# Step by Step Across a Winged-Helix Surface: a Minibinder and Its Side Chains

The target is a winged helix-turn-helix DNA-binding domain from *Enterocloster lavalensis*; such domains typically use a positively charged surface to grip DNA. The site considered here poses a mixed chemical problem. Lysine and arginine side chains invite acidic partners, but between them lie amide and hydroxyl groups that need hydrogen bonds, and small nonpolar patches that need greasy contact. A binder has to answer all three demands at once.

Nobody measured binding here: the structures and the effects described are both the output of a structure prediction model.

Target sequence: MFRRTAIGTNGISETKNETDDTKETIALSLIRENPAITQKEIKEKMGISLVTVKRLMANLQKSGRIQRKGSSRSGTWQVEEPKD

Starting design, a 70-residue minibinder: PSKLELLAIRLDYLTEKYGGYEEISMYGAFIMEGKESDLKFVKRKFKRIVKEDLEPEIREVIKEILKVLN

The two are predicted to dock like this:
Amino acid sequence: MFRRTAIGTNGISETKNETDDTKETIALSLIRENPAITQKEIKEKMGISLVTVKRLMANLQKSGRIQRKGSSRSGTWQVEEPKD
Amino acid sequence: PSKLELLAIRLDYLTEKYGGYEEISMYGAFIMEGKESDLKFVKRKFKRIVKEDLEPEIREVIKEILKVLN
């Protein structure tokens, strides 16, 4: 019985909010692996538009999840690790 | 488009032309959305960035953006 009908092939893929959190998680992992990663590289790895990448990264910085280290032109990103 | 939007478009062009301005290009996307909290955030960042060693064309656009945001 699938009264859940949670679009539900599996429970894993049910909400767009989880997808947005997943995008942030993936982006943070990419930045951790390569603090000098470019927006185009993130775009290629995540399969999303460049505008979305720019917005995603700007939101991560505004919320304190990443910080720019060094100059605006030649710096790198530092991922901030929150304590639970 | 608004004056602020035209400046953001020019900034995007310049950052592509000179390359390497990842942080500045990223903030241009916030300007295009026009949300007030995002604009306040960009204003704070551009006040710091405008003092860096930048291409003159990029510095001038950032100065104009700061004038509009003021």

In the starting model, the binder's helix 2 lay at the center of the interface. Its Glu22, Glu23, Met26 and Phe30 met the target's helices and strands, while helices 1 and 3 added contacts at the edges. At each step, one or two replacements were made in the current lead, which at first was the starting design. A variant became the new lead only if it ranked higher.

**Step 1.** Glu23Ser/Leu54His. Glu23, in helix 2, hydrogen-bonded to the target's Gln61, formed a salt bridge with its Arg68, and packed against Arg68, Ser72 and Trp77. Leu54, in a loop, only grazed Ser72. The pair was predicted to be neutral, so the lead did not change. Ser23 kept its packing on Arg68 and Trp77 and hydrogen-bonded to the backbone of Ser72, while His54 still only grazed Ser72. The new hydrogen bond may have partly made up for the lost salt bridge.

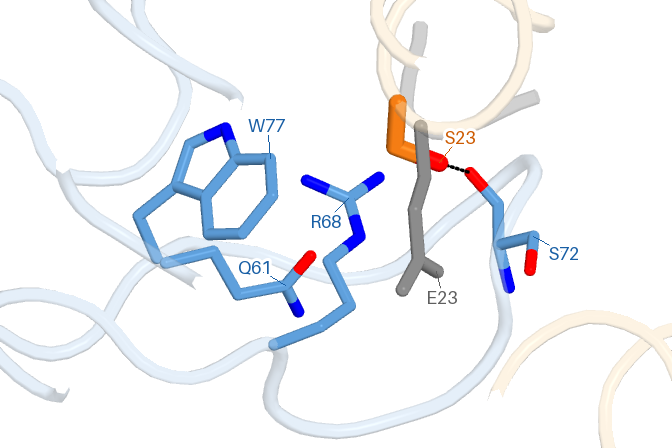
Binder replacement Glu23Ser beside target residues Gln61, Arg68, Ser72 and Trp77, with the old side chain in gray, the new one in orange and the target in blue. In every panel, a dashed line is a polar contact in that particular model; the text counts only contacts that most of the models share.

**Step 2.** Glu33Gln/Phe41Asp. Glu33, in helix 2, formed a salt bridge with the target's Arg55. Phe41, in helix 3, lay against the target's Gln61 and Lys62. The variant ranked lower than the current lead and was set aside. Gln33 made only slight contact with Arg55, and Asp41 gained a salt bridge with Lys62 but lost the packing. Losing a charge at one position and an aromatic surface at the other probably both mattered, though the pair cannot separate them.

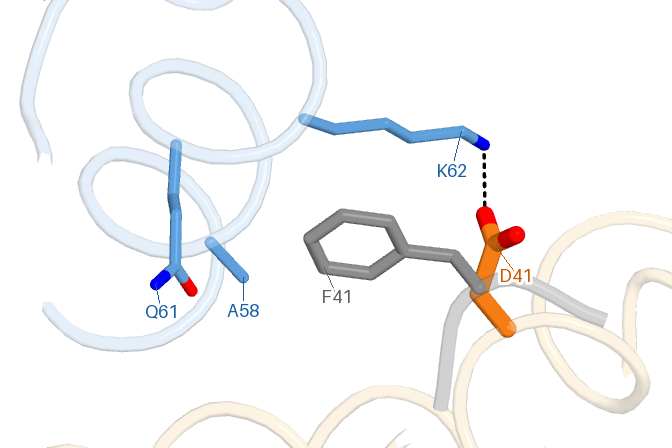
Binder replacement Phe41Asp beside target residues Ala58, Gln61 and Lys62.

**Step 3.** Glu22Gln/Glu33Leu. Glu22, in helix 2, packed against the target's Thr38 and Gln39, and hydrogen-bonded to Gln39 through both its backbone and its side chain. Glu33 again started from its salt bridge with Arg55. The modelled interaction got weaker, and the lead stayed as it was. Gln22 kept both hydrogen bonds but lost its packing on Gln39; Leu33 still touched Arg55, without the salt bridge. A neutral side chain cannot pair with arginine's charge, which may explain part of the loss.

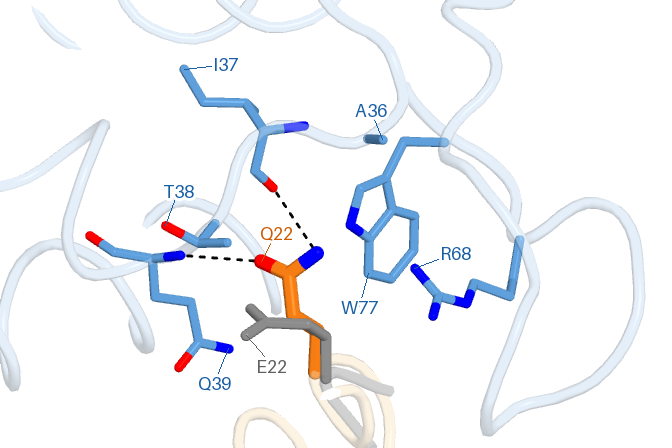
Binder replacement Glu22Gln beside target residues Ala36, Ile37, Thr38, Gln39, Arg68 and Trp77.

**Step 4.** Met26Lys/Lys45Gln. Met26, in the middle of helix 2, packed against the target's Lys54, Met57, Ala58 and Trp77. Lys45, in helix 3, came only marginally close to Gln61. The predicted effect was neutral, and neither replacement was carried forward. Lys26 touched the same four residues and added a hydrogen bond to Gln61; Gln45 stayed at the margin. Lysine's long hydrocarbon stretch can probably stand in for much of methionine's greasy contact.

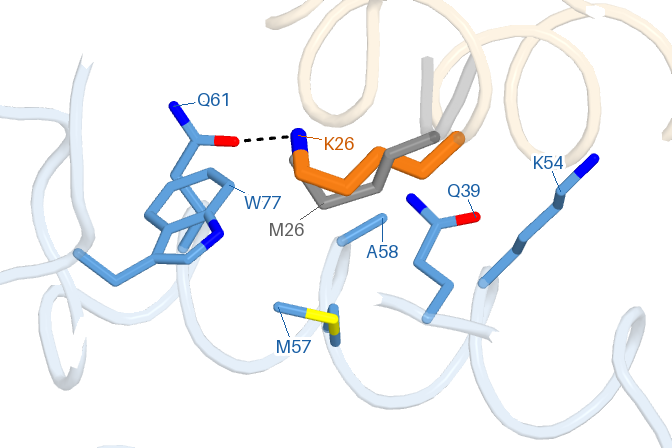
Binder replacement Met26Lys beside target residues Gln39, Lys54, Met57, Ala58, Gln61 and Trp77.

**Step 5.** Glu23Lys/Phe41Leu. In the lead, Glu23 made its salt bridge with the target's Arg68 and its hydrogen bond to Gln61, while Phe41 packed against Gln61 and Lys62. Together, the replacements were predicted to be strongly deleterious, and the lead was kept. The model no longer placed the binder with confidence, so no new contacts can be read. Lysine would bring a positive charge toward Arg68, a likely source of repulsion, but the share due to Phe41Leu is unknown.

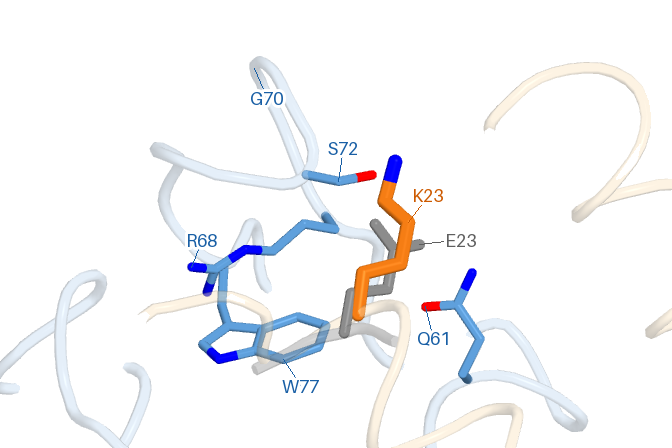
Binder replacement Glu23Lys beside target residues Gln61, Arg68, Gly70, Ser72 and Trp77.

**Step 6.** Lys45Asn, alone. Lys45 was the helix 3 residue at the margin of the target's Gln61. The variant ranked level with the current lead, which therefore stayed in place. Asn45 sat at the same margin. Small contacts shifted elsewhere, including the loss of the salt bridge between the binder's Glu23 and the target's Arg68. A side chain that contributes little contact probably has little to lose.

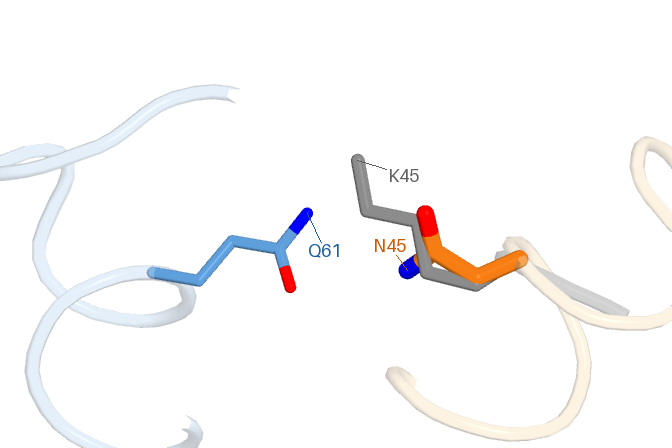
Binder replacement Lys45Asn beside target residue Gln61.

**Step 7.** Phe30Asn, alone. Phe30, toward the end of helix 2, packed against the target's Ala58, Asn59 and Lys62. The variant was expected to be a weaker binder, and Phe30 was retained. Asn30 made only light contact with Lys54, Arg55 and Ala58. The likely reason is size and polarity: asparagine is smaller than phenylalanine and has no aromatic ring to cover this surface.

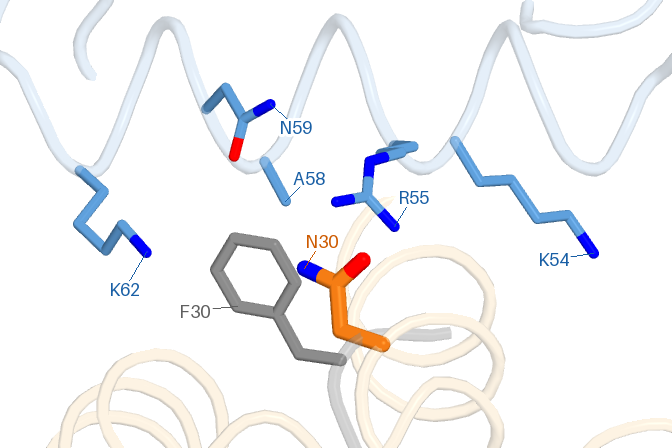
Binder replacement Phe30Asn beside target residues Lys54, Arg55, Ala58, Asn59 and Lys62.

**Step 8.** Glu33Arg/Ser37His. Glu33 held its salt bridge with the target's Arg55, and Ser37, in helix 3, hydrogen-bonded to the target's Lys62. The predicted effect was negative, and the lead remained unchanged. Arg33 packed against Arg55 with like charges close together, whereas His37 kept the hydrogen bond to Lys62 and added packing. Repulsion at position 33 is the more obvious suspect, although the two replacements were never separated.

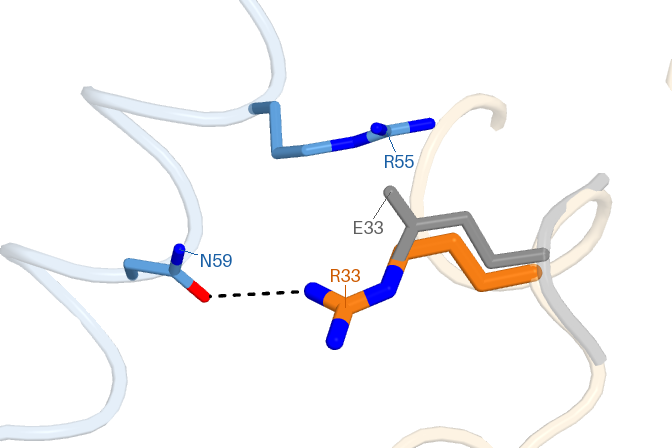
Binder replacement Glu33Arg beside target residues Arg55 and Asn59.

**Step 9.** Ile24Val, alone. Ile24, in helix 2, packed against the target's Ser72. This variant ranked higher than the current lead and replaced it, so Val24 was carried forward. Val24 itself touched Ser72 less than isoleucine had. Around it, however, the backbones of the binder's Tyr21 and Glu23 formed hydrogen bonds with the backbones of the target's Arg73 and Ser72. The smaller side chain may have let the chains settle closer, but the contacts do not prove it.

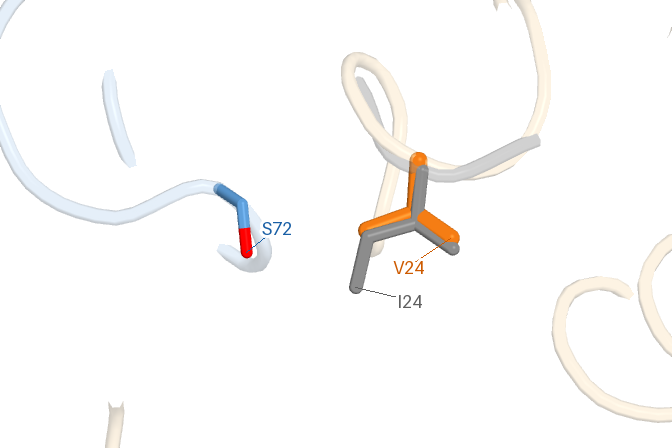
Binder replacement Ile24Val beside target residue Ser72.

**Step 10.** Leu6Arg, alone. Leu6, in helix 1, had no steady contact with the target. The modelled interaction got weaker, and Leu6 stayed. Arg6 did not reach the target either, yet contacts made by Tyr21 and Glu23 elsewhere in the binder were lost. Putting a charge in place of a greasy side chain may have disturbed the binder itself, though the contacts do not show how.

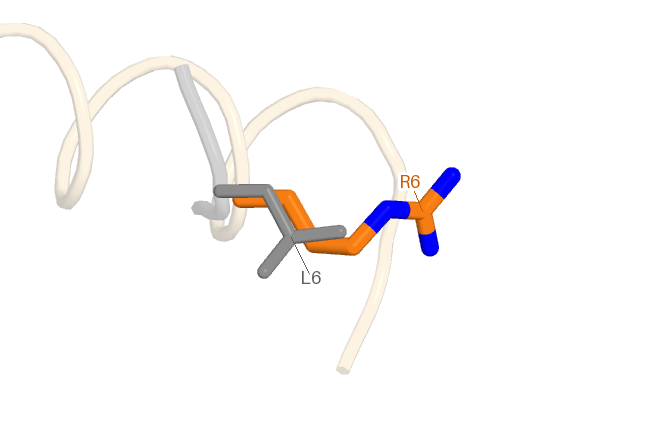
Binder replacement Leu6Arg, with no target residue close enough to be drawn.

**Step 11.** Glu16Asp, alone. Glu16, in helix 1, formed a salt bridge with the target's Lys40. The replacement was predicted to be deleterious, and the lead kept its glutamate. Asp16 still formed the salt bridge, so the loss of charge pairing is not the explanation. Aspartate is one carbon shorter, which may have made the reach to Lys40 less comfortable.

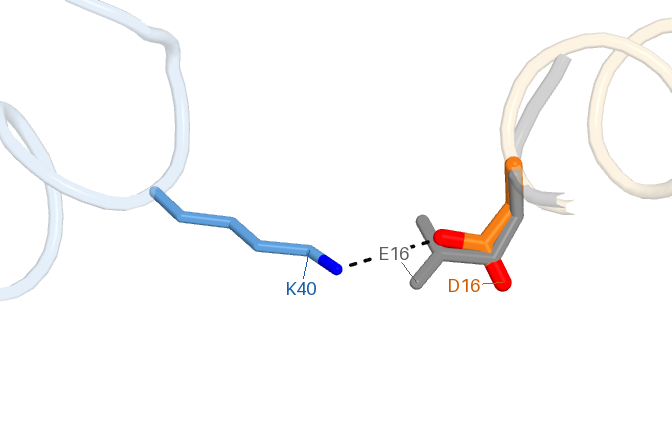
Binder replacement Glu16Asp beside target residue Lys40.

**Step 12.** Glu22Arg, alone. In the current lead, Glu22 packed against the target's Thr38 and Gln39, hydrogen-bonded to Gln39 through both backbone and side chain, and shared a backbone hydrogen bond with Ser72. The variant ranked far lower and was dropped. With Arg22 the model found no trustworthy placement, so there are no new contacts to describe. Reversing the charge and adding bulk in a well-used spot is a plausible cause.

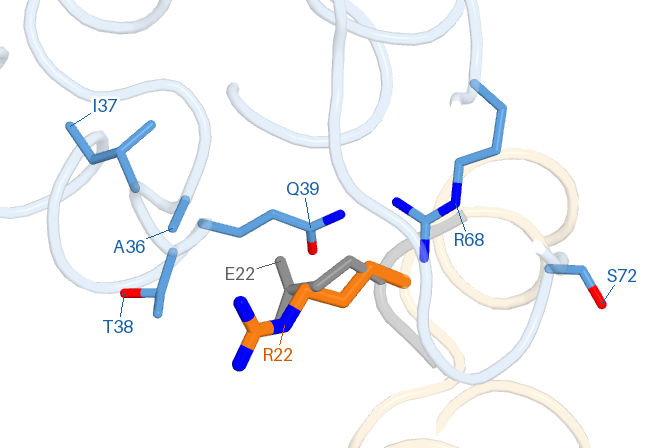
Binder replacement Glu22Arg beside target residues Ala36, Ile37, Thr38, Gln39, Arg68 and Ser72.

**Step 13.** Met26Arg/Glu52Phe. Met26 now packed against the target's Gln61 as well as Lys54, Met57, Ala58 and Trp77. Glu52, in a loop, packed on Ser72 and hydrogen-bonded to both its side chain and its backbone. The variant was expected to be a much weaker binder, and the lead held. No reliable pose emerged. Arginine would face the positive Lys54, and phenylalanine cannot replace glutamate's side-chain hydrogen bonds; either could have contributed.

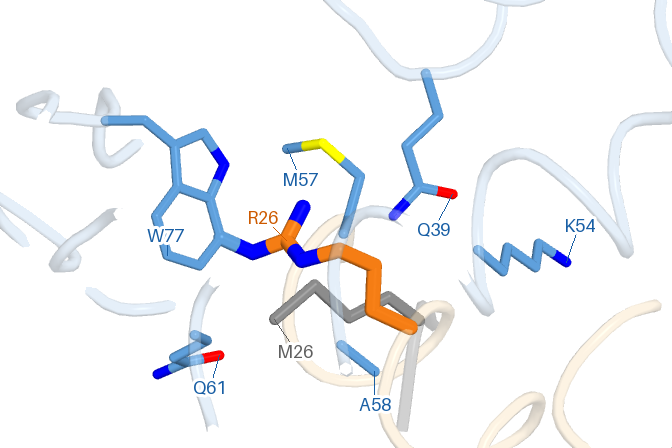
Binder replacement Met26Arg beside target residues Gln39, Lys54, Met57, Ala58, Gln61 and Trp77.

**Step 14.** Glu16Met/Glu22Asp. Glu16 paired with the target's Lys40, and Glu22 had its packing and hydrogen bonds at Thr38, Gln39 and Ser72. The predicted effect was strongly negative, leaving the lead as before. Met16 lost the salt bridge and only skimmed Lys54. Asp22 kept both hydrogen bonds to Gln39 but lost its contacts with Thr38 and Ser72. A missing charge and a shorter side chain are both reasonable causes, and the pair does not rank them.

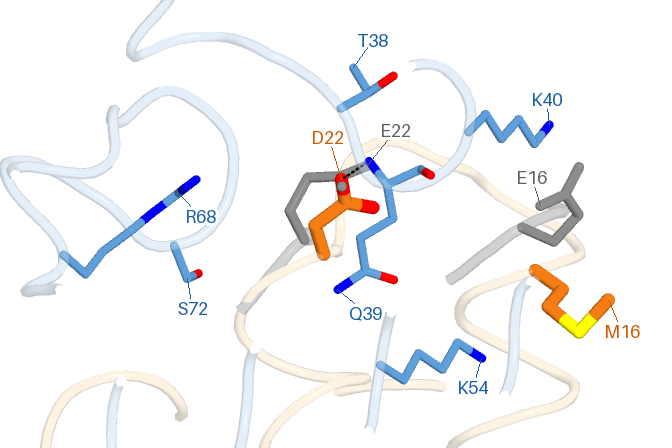
Binder replacements Glu16Met and Glu22Asp beside target residues Thr38, Gln39, Lys40, Lys54, Arg68 and Ser72.

**Step 15.** Tyr21Gly/Glu23Asp. Tyr21, in the loop before helix 2, packed against the target's Arg73 and shared a backbone hydrogen bond with it. Glu23 hydrogen-bonded to Gln61 and packed on Arg68, Ser72 and Trp77. The modelled interaction became much weaker, and neither change was adopted. Gly21 barely met Ser72 and Arg73; Asp23 kept its packing but exchanged the Gln61 hydrogen bond for one to Ser72. Glycine has no side chain to cover Arg73, a probable part of the loss.

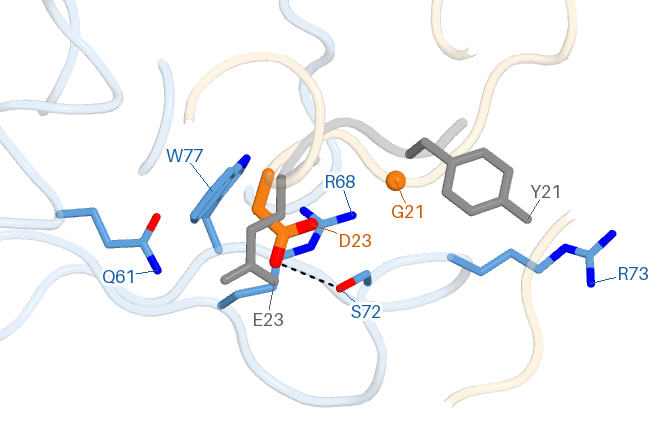
Binder replacements Tyr21Gly and Glu23Asp beside target residues Gln61, Arg68, Ser72, Arg73 and Trp77.

**Step 16.** Met26Leu/Phe41Leu. Met26 packed against five target residues, Lys54, Met57, Ala58, Gln61 and Trp77, while Phe41 covered Gln61 and Lys62. The pair was predicted to be severely deleterious, and the lead survived intact. The model could not settle on a dependable pose. Both new side chains are still greasy, so hydrophobicity alone seems not to be enough; differences in shape, or the lost aromatic ring, may matter.

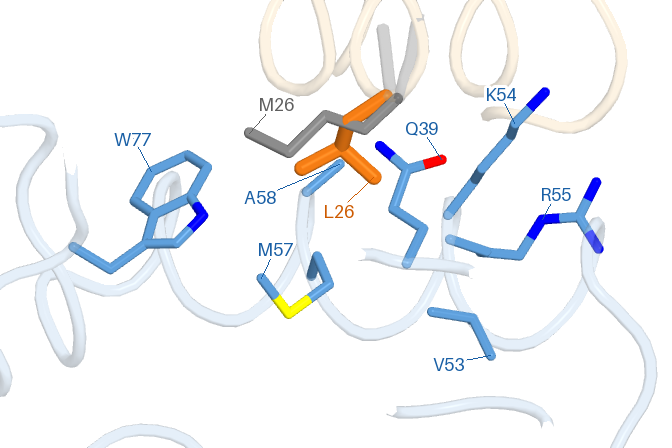
Binder replacement Met26Leu, laid onto the earlier design's pose, beside target residues Gln39, Val53, Lys54, Arg55, Met57, Ala58 and Trp77.

**Step 17.** Ser37Asp/Lys43Arg. Ser37 hydrogen-bonded to the target's Lys62; Lys43, also in helix 3, had no steady target contact. The variant ranked higher, and both replacements entered the new lead. Asp37 formed a salt bridge with Lys62, whereas Arg43 still touched nothing steadily. Opposite charges at position 37 offer a likely reason, but the contribution of Arg43 was not tested separately.

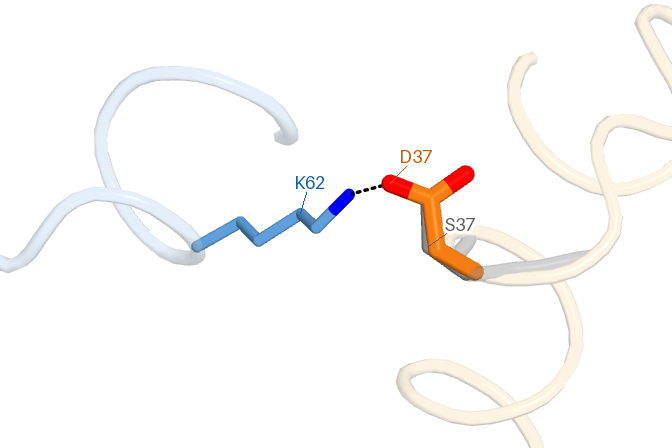
Binder replacement Ser37Asp beside target residue Lys62.

**Step 18.** Glu23Gln/Tyr27Phe. Glu23 hydrogen-bonded to the target's Gln61 and packed on Arg68, Ser72 and Trp77. Tyr27, one turn further along helix 2, also hydrogen-bonded to Gln61. The predicted effect was positive, and both replacements were carried forward. Gln23 preserved all of Glu23's listed contacts, while Phe27 gave up its hydrogen bond and packed against Ala58. Phenylalanine, lacking the hydroxyl, may suit the nonpolar alanine better, though the pair leaves the credit shared.

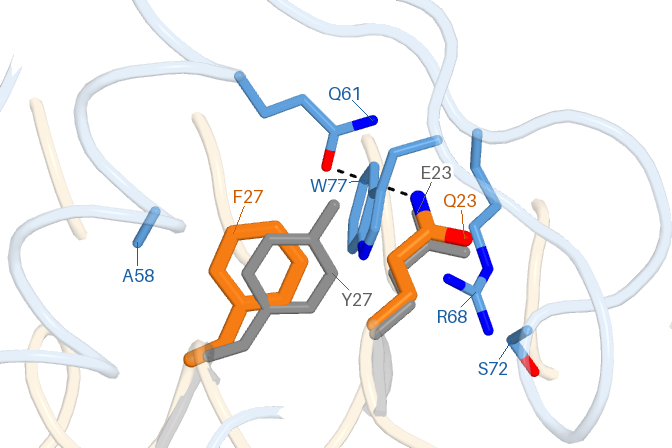
Binder replacements Glu23Gln and Tyr27Phe beside target residues Ala58, Gln61, Arg68, Ser72 and Trp77.

The last lead was also the best design overall. It carries Glu23Gln, Ile24Val, Tyr27Phe, Ser37Asp and Lys43Arg, and is predicted to be a far stronger binder than the starting design.

Final design: PSKLELLAIRLDYLTEKYGGYEQVSMFGAFIMEGKEDDLKFVRRKFKRIVKEDLEPEIREVIKEILKVLN

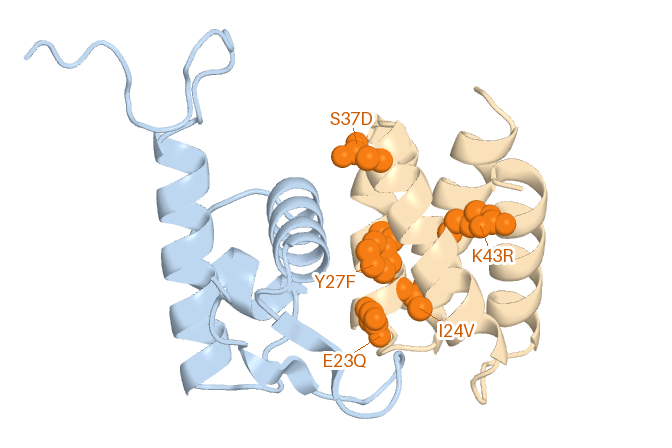
The whole final complex, with the target in pale blue, the binder in pale orange and the side chains that differ from the start shown as orange spheres.

**What this target wants from a binder**

The predictions favor a helix that offers greasy and polar side chains in turn. At position 22, glutamate is the safest choice: arginine alone was strongly unfavorable, and glutamine and aspartate also appeared in losing pairs. Position 23 tolerates more variety. Glutamine did well and serine held level, each with a partner replacement, but lysine close to the target's Arg68 looks risky.

Met26 and Phe30 cover the nonpolar patch around the target's Ala58. Phenylalanine at 30 is supported by a single replacement. At 26, lysine was tolerated in a pair, while arginine and leucine appeared only in pairs that failed badly. Phe41 should probably stay aromatic, since every variant that changed it ranked lower, always alongside another change. Valine at 24 has direct support, and phenylalanine at 27 has support only as part of a pair.

Around the rim, acidic side chains suit the target's lysines and arginines. Glu16 facing Lys40 is favored over the shorter aspartate. Asp37 facing Lys62 and Glu33 facing Arg55 are reasonable choices, but their evidence comes from pairs, and neither contact is among the confident ones in the final model. Tyr21 against Arg73 and Glu52 against Ser72 are also worth keeping, with the same caution about pairs.

What to avoid is extra positive charge near Arg55 and Arg68, and small or polar side chains where Phe30 packs. Position 45 appears forgiving. Leu6 is a reminder that a residue far from the target can still matter to the prediction.